# Substitutions in a minibinder against a Labilithrix transglycosylase SLT domain-containing protein

The target is a transglycosylase SLT domain-containing protein from Labilithrix.

Target sequence: MLAAAIAHRAEEEAPLFKDDADRRKTTALLVAIAFRESSLRADAVGDKVRGKPTSFCAFQIHLPWGAKTREGWTGSDLLEDPDKCVAAAMRLLRVSMSVCPSHPLAWYAAGPSGCGNERAQRISRDRVALAQRLTREIPRPPEKTAGARPGVIVADRPASAPRETFLSGATP

Starting binder: MIDIKNLSPLDRGEVIHQRLQRKLREEDRANGGKRNRAAEQEARAVRREARANKKDFEAFALA

All structures and binding outcomes here are computed predictions, and no experiment backs them.

## Arginine 12 to glutamate and glutamate 40 to lysine

Do these two substitutions make a better binder than the starting design, our first parent?

No, the mutant is predicted to be far poorer. In the binder's second helix, Glu40 hydrogen-bonds to target Ser39 and lies against Glu37, while Arg12 in the first helix only grazes target Asp22. The mutant cannot be placed reliably, so neither substitution can be singled out.

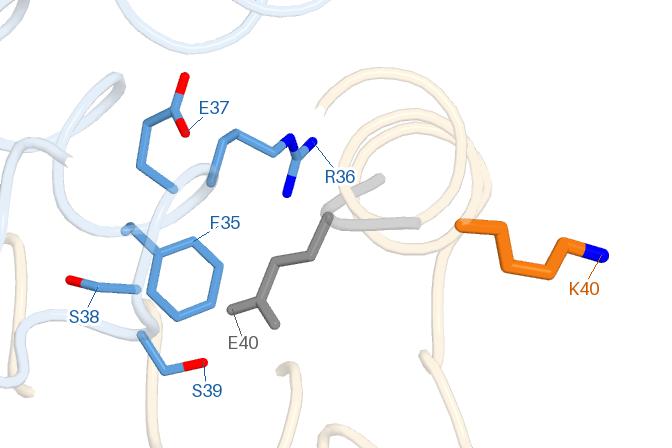
Glutamate 40 to lysine, overlaid on the parent's pose, with the old side chain gray, the new one orange, and target residues including Glu37 and Ser39 blue. Each close-up shows one of several predicted models, with close polar atoms joined by dashes; a bond that most other predictions lack is treated as absent in the text.

## Leucine 20 to glutamate

Is binding lost on changing leucine 20 to glutamate?

Yes, predicted binding declines sharply. Leu20, in the binder's first helix, nestles against target Val31, Leu134 and Ile138. The mutant has no convincing docked arrangement, probably because burying a charge among these hydrophobic side chains is costly.

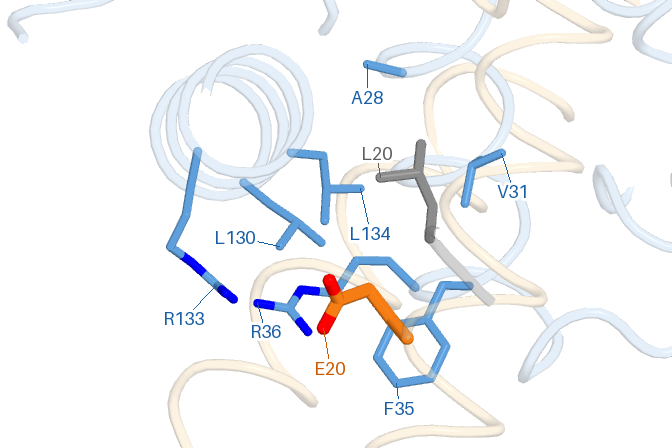
Leucine 20 to glutamate, overlaid on the parent's pose near target Val31 and Leu134.

## Isoleucine 4 to threonine and arginine 47 to glutamate

Which way does this pair shift affinity?

Downward; affinity is expected to drop, and the binding mode becomes uncertain. Binder Ile4, in a loop, hardly reaches target Pro139, but second-helix Arg47 forms salt bridges with target Glu37 and Asp47. A glutamate facing those acids is the likelier cause, though it is not tested alone.

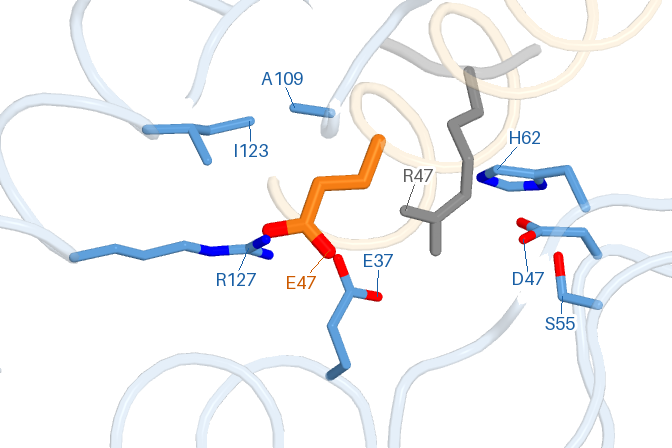
Arginine 47 to glutamate, overlaid on the parent's pose near target Glu37 and Asp47.

## Phenylalanine 60 to glutamine

Should the phenylalanine 60 to glutamine mutant bind worse than the parent?

No, it is predicted to bind better, and it becomes the parent. In the binder's third helix, Phe60 rests against target His62, Trp107, Tyr108 and Gly111. Glutamine still touches Trp107 and Gly111 and adds hydrogen bonds to the backbone of Trp107 and Tyr108. Its amide apparently satisfies polar groups that a phenyl ring can only cover.

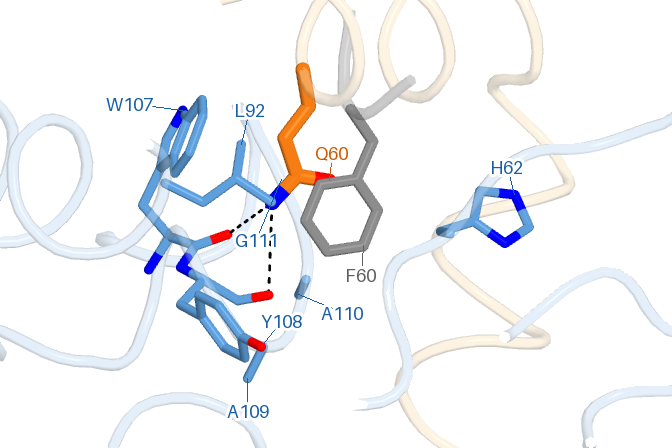
Phenylalanine 60 to glutamine, with target His62, Trp107, Tyr108 and Gly111.

## Arginine 51 to lysine

Is arginine 51 to lysine a gain, a loss or neutral for binding?

Neutral, as modelled, so the parent stays. Arg51, in the binder's second helix, forms a salt bridge with target Asp47, whereas lysine only skims Asp47, Val49 and Thr54. The bridge seems dispensable, at least while the positive charge remains.

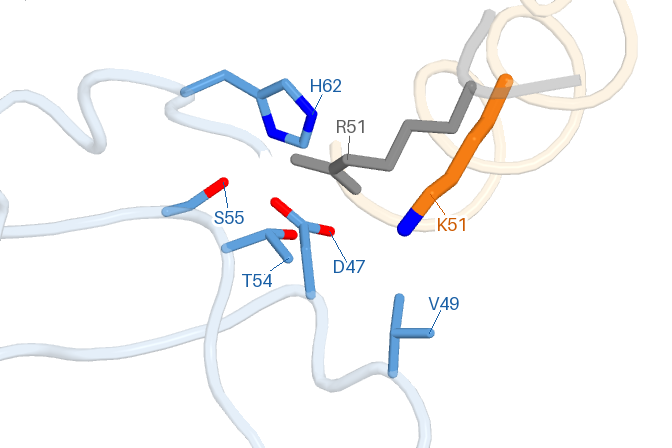
Arginine 51 to lysine, with target Asp47, Val49 and Thr54.

## Arginine 44 to aspartate and glutamate 49 to asparagine

Is this double mutant a better binder than the parent?

No, they are predicted to be on par, and the parent is kept. Both second-helix positions are peripheral: binder Arg44 brushes target Asp47, and binder Glu49 brushes target Asn117 and Arg119. The new aspartate brings a like charge near Asp47, a cost that added packing elsewhere may offset.

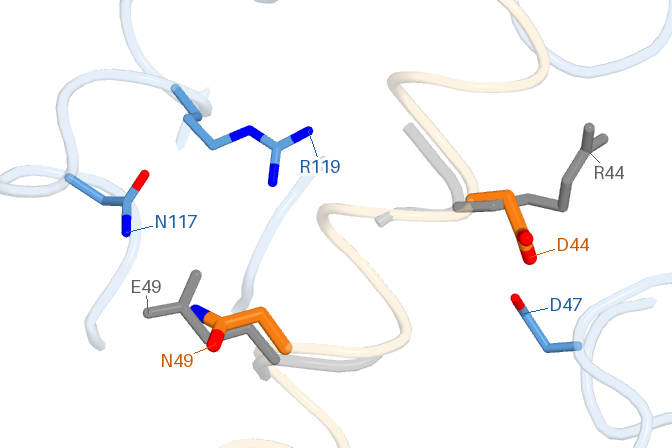
Arginine 44 to aspartate and glutamate 49 to asparagine, with target Asp47, Asn117 and Arg119.

## Aspartate 28 to serine and valine 46 to lysine

Does binding suffer with these two substitutions?

Yes, computed binding declines steeply, leaving no dependable model of the complex. The binder's first-helix Asp28 lies against target Phe35, and its second-helix Val46 fits against target Ala110, Arg119 and Ile123. A long, positive lysine may suit that spot beside an arginine poorly, though the serine could contribute.

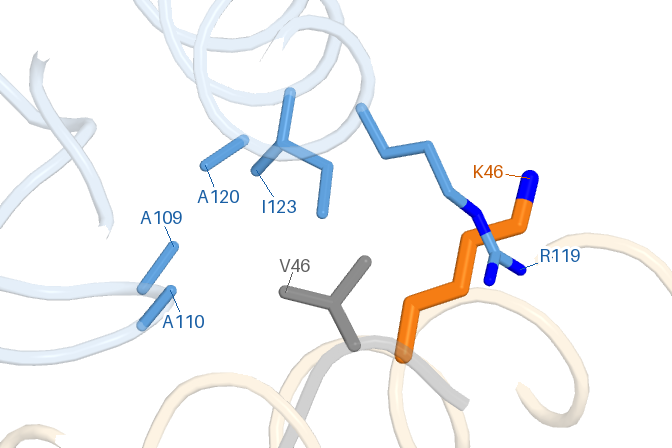
Valine 46 to lysine, overlaid on the parent's pose near target Ala110, Arg119 and Ile123.

## Leucine 20 to arginine and glutamate 40 to isoleucine

In which direction does this combination move affinity?

Far downward, by prediction, and the mutant finds no clear placement. Arginine puts a charge where binder Leu20 meets target Val31, Leu134 and Ile138, and isoleucine cannot reproduce binder Glu40's hydrogen bond to target Ser39. The earlier glutamate at position 20 suggests that a charge there may be damaging enough.

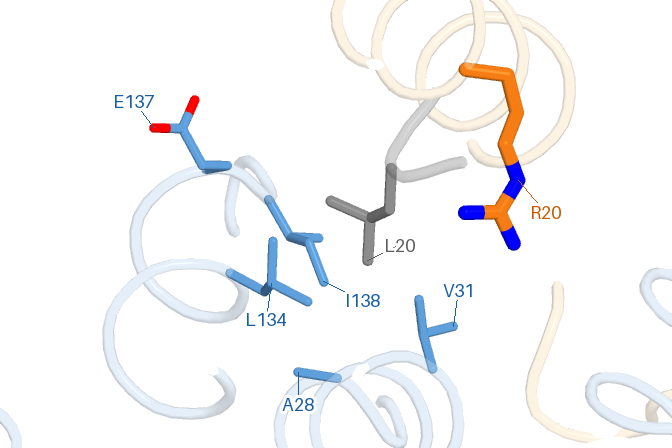
Leucine 20 to arginine, overlaid on the parent's pose near target Val31, Leu134 and Ile138.

## Phenylalanine 57 to histidine

Should changing phenylalanine 57 to histidine weaken binding?

No, expected binding is about the same, and the parent stays. Phe57, in the binder's third helix, leans on target His62, while histidine only grazes His62 and Pro64. Some other contacts slip, including binder Gln60's hydrogen bond to target Trp107, at little apparent cost.

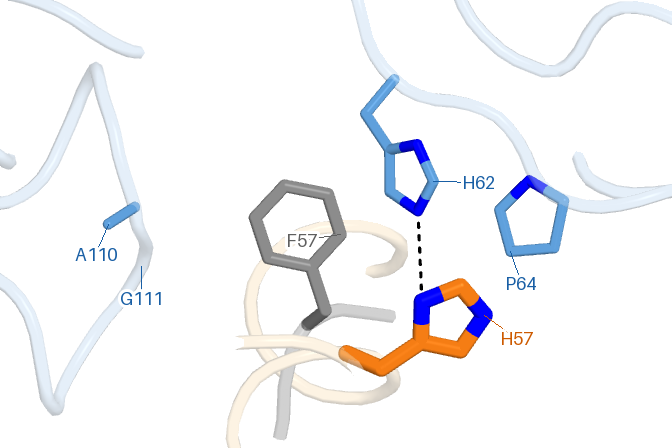
Phenylalanine 57 to histidine, with target His62 and Pro64.

## Leucine 24 to tryptophan and lysine 54 to glutamate

Does this mutant count as a gain, a loss or neutral?

A large predicted loss, with no trustworthy bound structure. The binder's first-helix Leu24 sits against target Phe35 and Leu134, whereas its third-helix Lys54 scarcely meets target Trp65. Tryptophan may be too bulky for the leucine's place, although the charge reversal cannot be excluded.

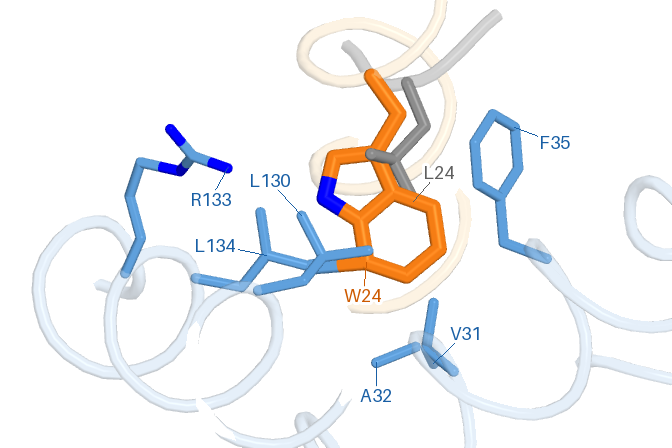
Leucine 24 to tryptophan, with target Phe35, Leu130 and Leu134.

## Glutamate 14 to alanine and arginine 25 to leucine

Do these first-helix substitutions improve on the parent?

No, the modelled binder is poorer. Binder Glu14 lies across target Ala3 and Ala4, and the shorter alanine loses most of that contact. Position 25 touches the target only lightly with either side chain. Binder Leu62 also loses a backbone hydrogen bond to target Arg70, but so it does in two neutral mutants, making that a weak explanation.

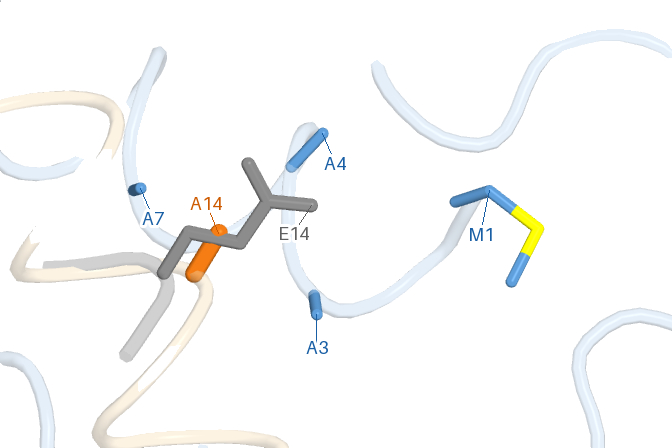
Glutamate 14 to alanine, with target Ala3, Ala4 and Ala7.

## Glutamate 40 to glutamine and phenylalanine 57 to tyrosine

Is binding lost with this pair?

No, predicted binding improves, and both substitutions pass into the new parent. Binder Gln40 keeps the hydrogen bond to target Ser39 and adds others to the backbone of Phe35 and Arg36. Binder Tyr57 makes no lasting contact where phenylalanine touched target His62. The amide, which can donate hydrogen bonds, offers a plausible explanation, but the two effects are not separated.

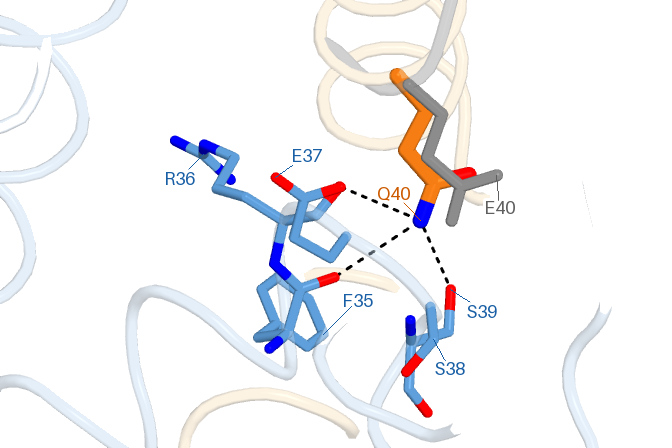
Glutamate 40 to glutamine, with target Phe35, Arg36 and Ser39.

## Leucine 24 to alanine and glutamine 40 to aspartate

Where does affinity go with these shorter side chains?

It is expected to drop a long way, and no reliable complex emerges. Alanine probably cannot fill binder Leu24's place against target Phe35 and Leu134. Aspartate lacks the reach and the amide with which binder Gln40 bonds to target Phe35, Arg36 and Ser39. Either change could be responsible.

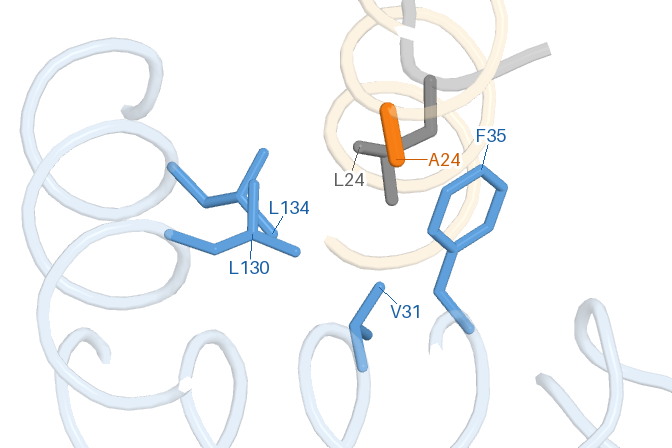
Leucine 24 to alanine, with target Phe35 and Leu134.

## Glycine 13 to tryptophan and arginine 51 to serine

Should this mutant bind worse than the parent?

Yes, far worse by prediction. In the binder's first helix, tryptophan reaches target Ala7, Thr27 and Ile138, where glycine hardly touched Ala7. However, binder Pro9, Leu10 and His17 each lose contacts, suggesting that the large ring displaces its neighbors. Serine also gives up binder Arg51's salt bridge to target Asp47 and hydrogen bonds to Thr54 and His62.

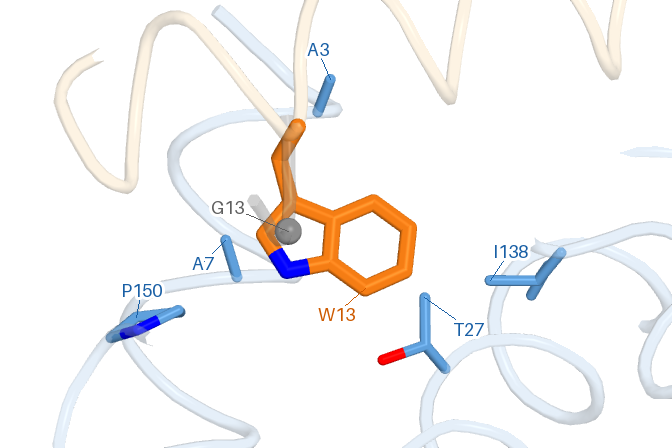
Glycine 13 to tryptophan, with target Ala7, Thr27 and Ile138.

## Glutamate 27 to isoleucine and glutamine 60 to glutamate

Are these substitutions a gain, a loss or neutral?

A heavy loss in computed binding. In the binder's first helix, isoleucine replaces Glu27's salt bridge to target Arg133 with simple packing. Binder Glu60 still touches target Trp107 but loses the hydrogen bond to Tyr108's backbone, perhaps because a carboxylate cannot donate one. Both losses may matter.

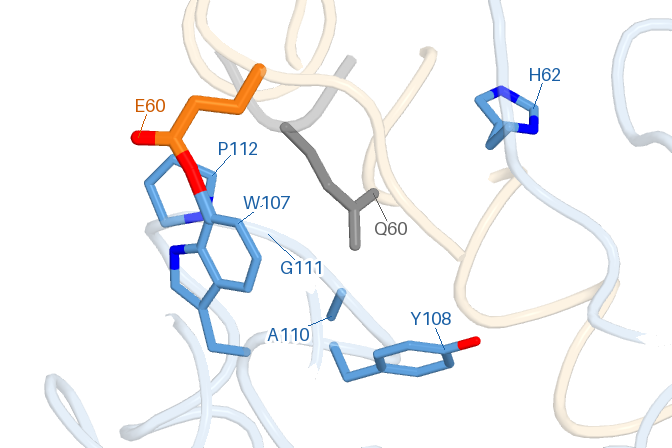
Glutamine 60 to glutamate, with target Trp107, Tyr108 and Pro112.

## Alanine 39 to glycine and arginine 51 to tyrosine

Does this second-helix pair make a better binder?

No, it is predicted to make a poorer one. Tyrosine holds none of binder Arg51's contacts with target Asp47, Thr54 and His62. Glycine loses only a faint touch on target Arg36, but it may also loosen the helix.

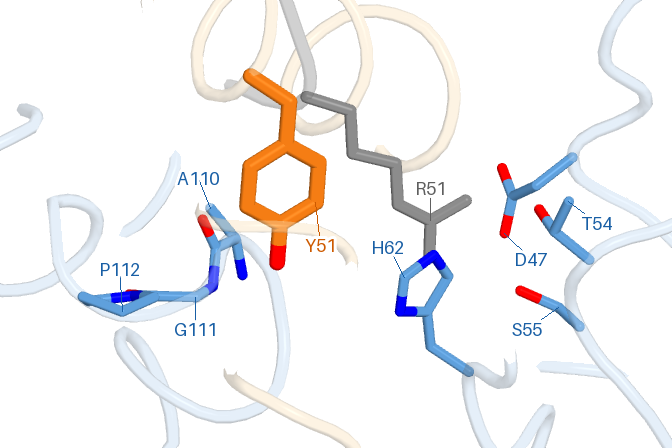
Arginine 51 to tyrosine, with target Asp47, Thr54 and His62.

## Leucine 24 to histidine and arginine 51 to serine

Is binding lost in this double mutant?

Yes, predicted binding declines greatly, and the binder's position is unresolved. Histidine brings a polar ring to hydrophobic target Phe35 and Leu134, while serine cannot form a salt bridge with target Asp47. Their shares of the loss are unknown.

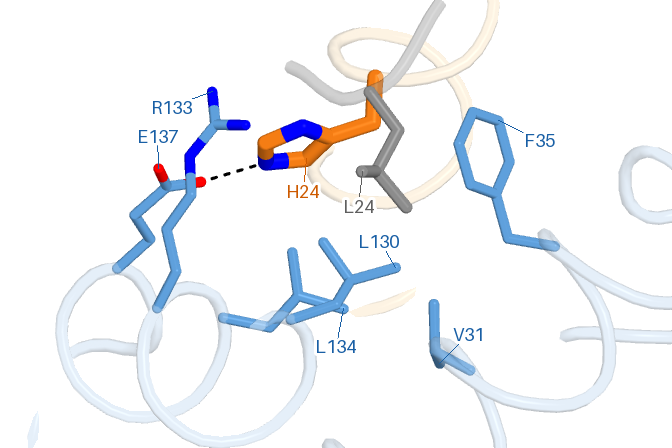
Leucine 24 to histidine, with target Phe35, Leu130 and Leu134.

## Glutamine 21 to phenylalanine and alanine 52 to lysine

Which way do these substitutions shift affinity?

Upward; predicted affinity rises greatly, and both are kept. In the binder's first helix, Gln21 touches only target Leu40, whereas phenylalanine also reaches Leu2, Ala3, Ile6 and Val31, apparently filling a hydrophobic pocket. Second-helix position 52 makes no persistent contact either way, so the ring is the likelier contributor, though it is not tested alone. Meanwhile, binder His17 and Leu20 release target Val31, and binder Arg12 gains hydrogen bonds to the backbone of target Pro139 and Arg140.

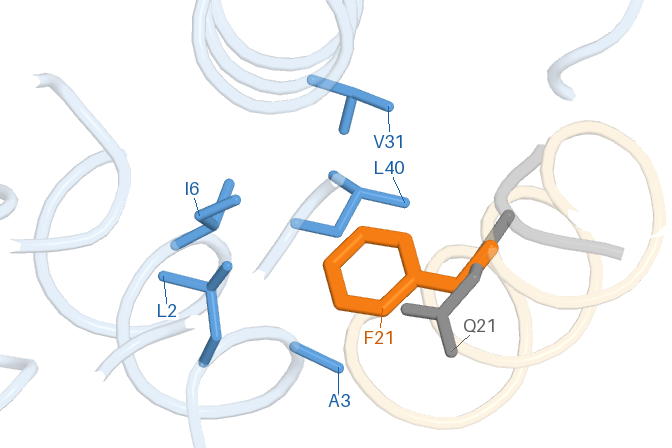
Glutamine 21 to phenylalanine, with target Leu2, Ala3, Ile6, Val31 and Leu40.

## What does this target want from a binder?

The best design overall carries Phe21, Gln40, Lys52, Tyr57 and Gln60, and is predicted to bind far better than the start.

Final binder: MIDIKNLSPLDRGEVIHQRLFRKLREEDRANGGKRNRAAQQEARAVRREARKNKKDYEAQALA

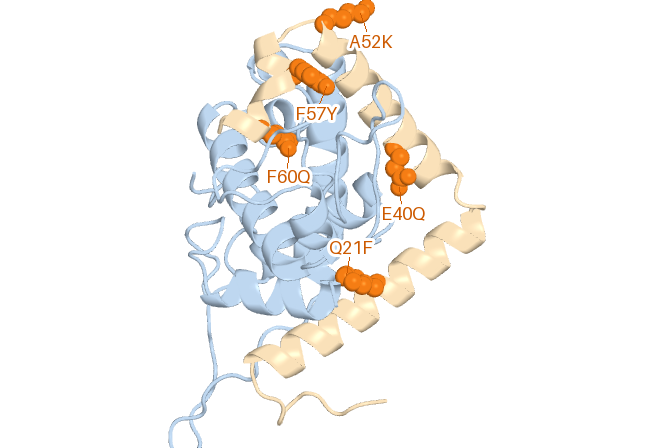
The final complex, with the target pale blue, the binder pale orange and the side chains that differ from the start as orange spheres.

The predictions favor a hydrophobic face on the binder's first helix: leucine at 20 against target Ile138, leucine at 24 against target Phe35 and Leu134, and phenylalanine at 21 among target Leu2, Ile6, Val31 and Leu40. They favor glutamine at binder positions 40 and 60, where the target offers backbone groups for hydrogen bonding. The best design also keeps compact Val46, and salt bridges from binder Arg47 to target Glu37 and Asp47 and from binder Glu27 to target Arg133. Binder positions 44, 49 and 57 tolerate the substitutions tried, and 51 accepts lysine.

The predictions disfavor charge at binder position 20. With less certainty, because the substitutions come in pairs, they also disfavor replacing Leu24, adding bulk at 13, shortening Glu14, placing lysine at 46 or an acid at 47 or 60, removing the positive charge at 51, and putting lysine, isoleucine or aspartate at 40.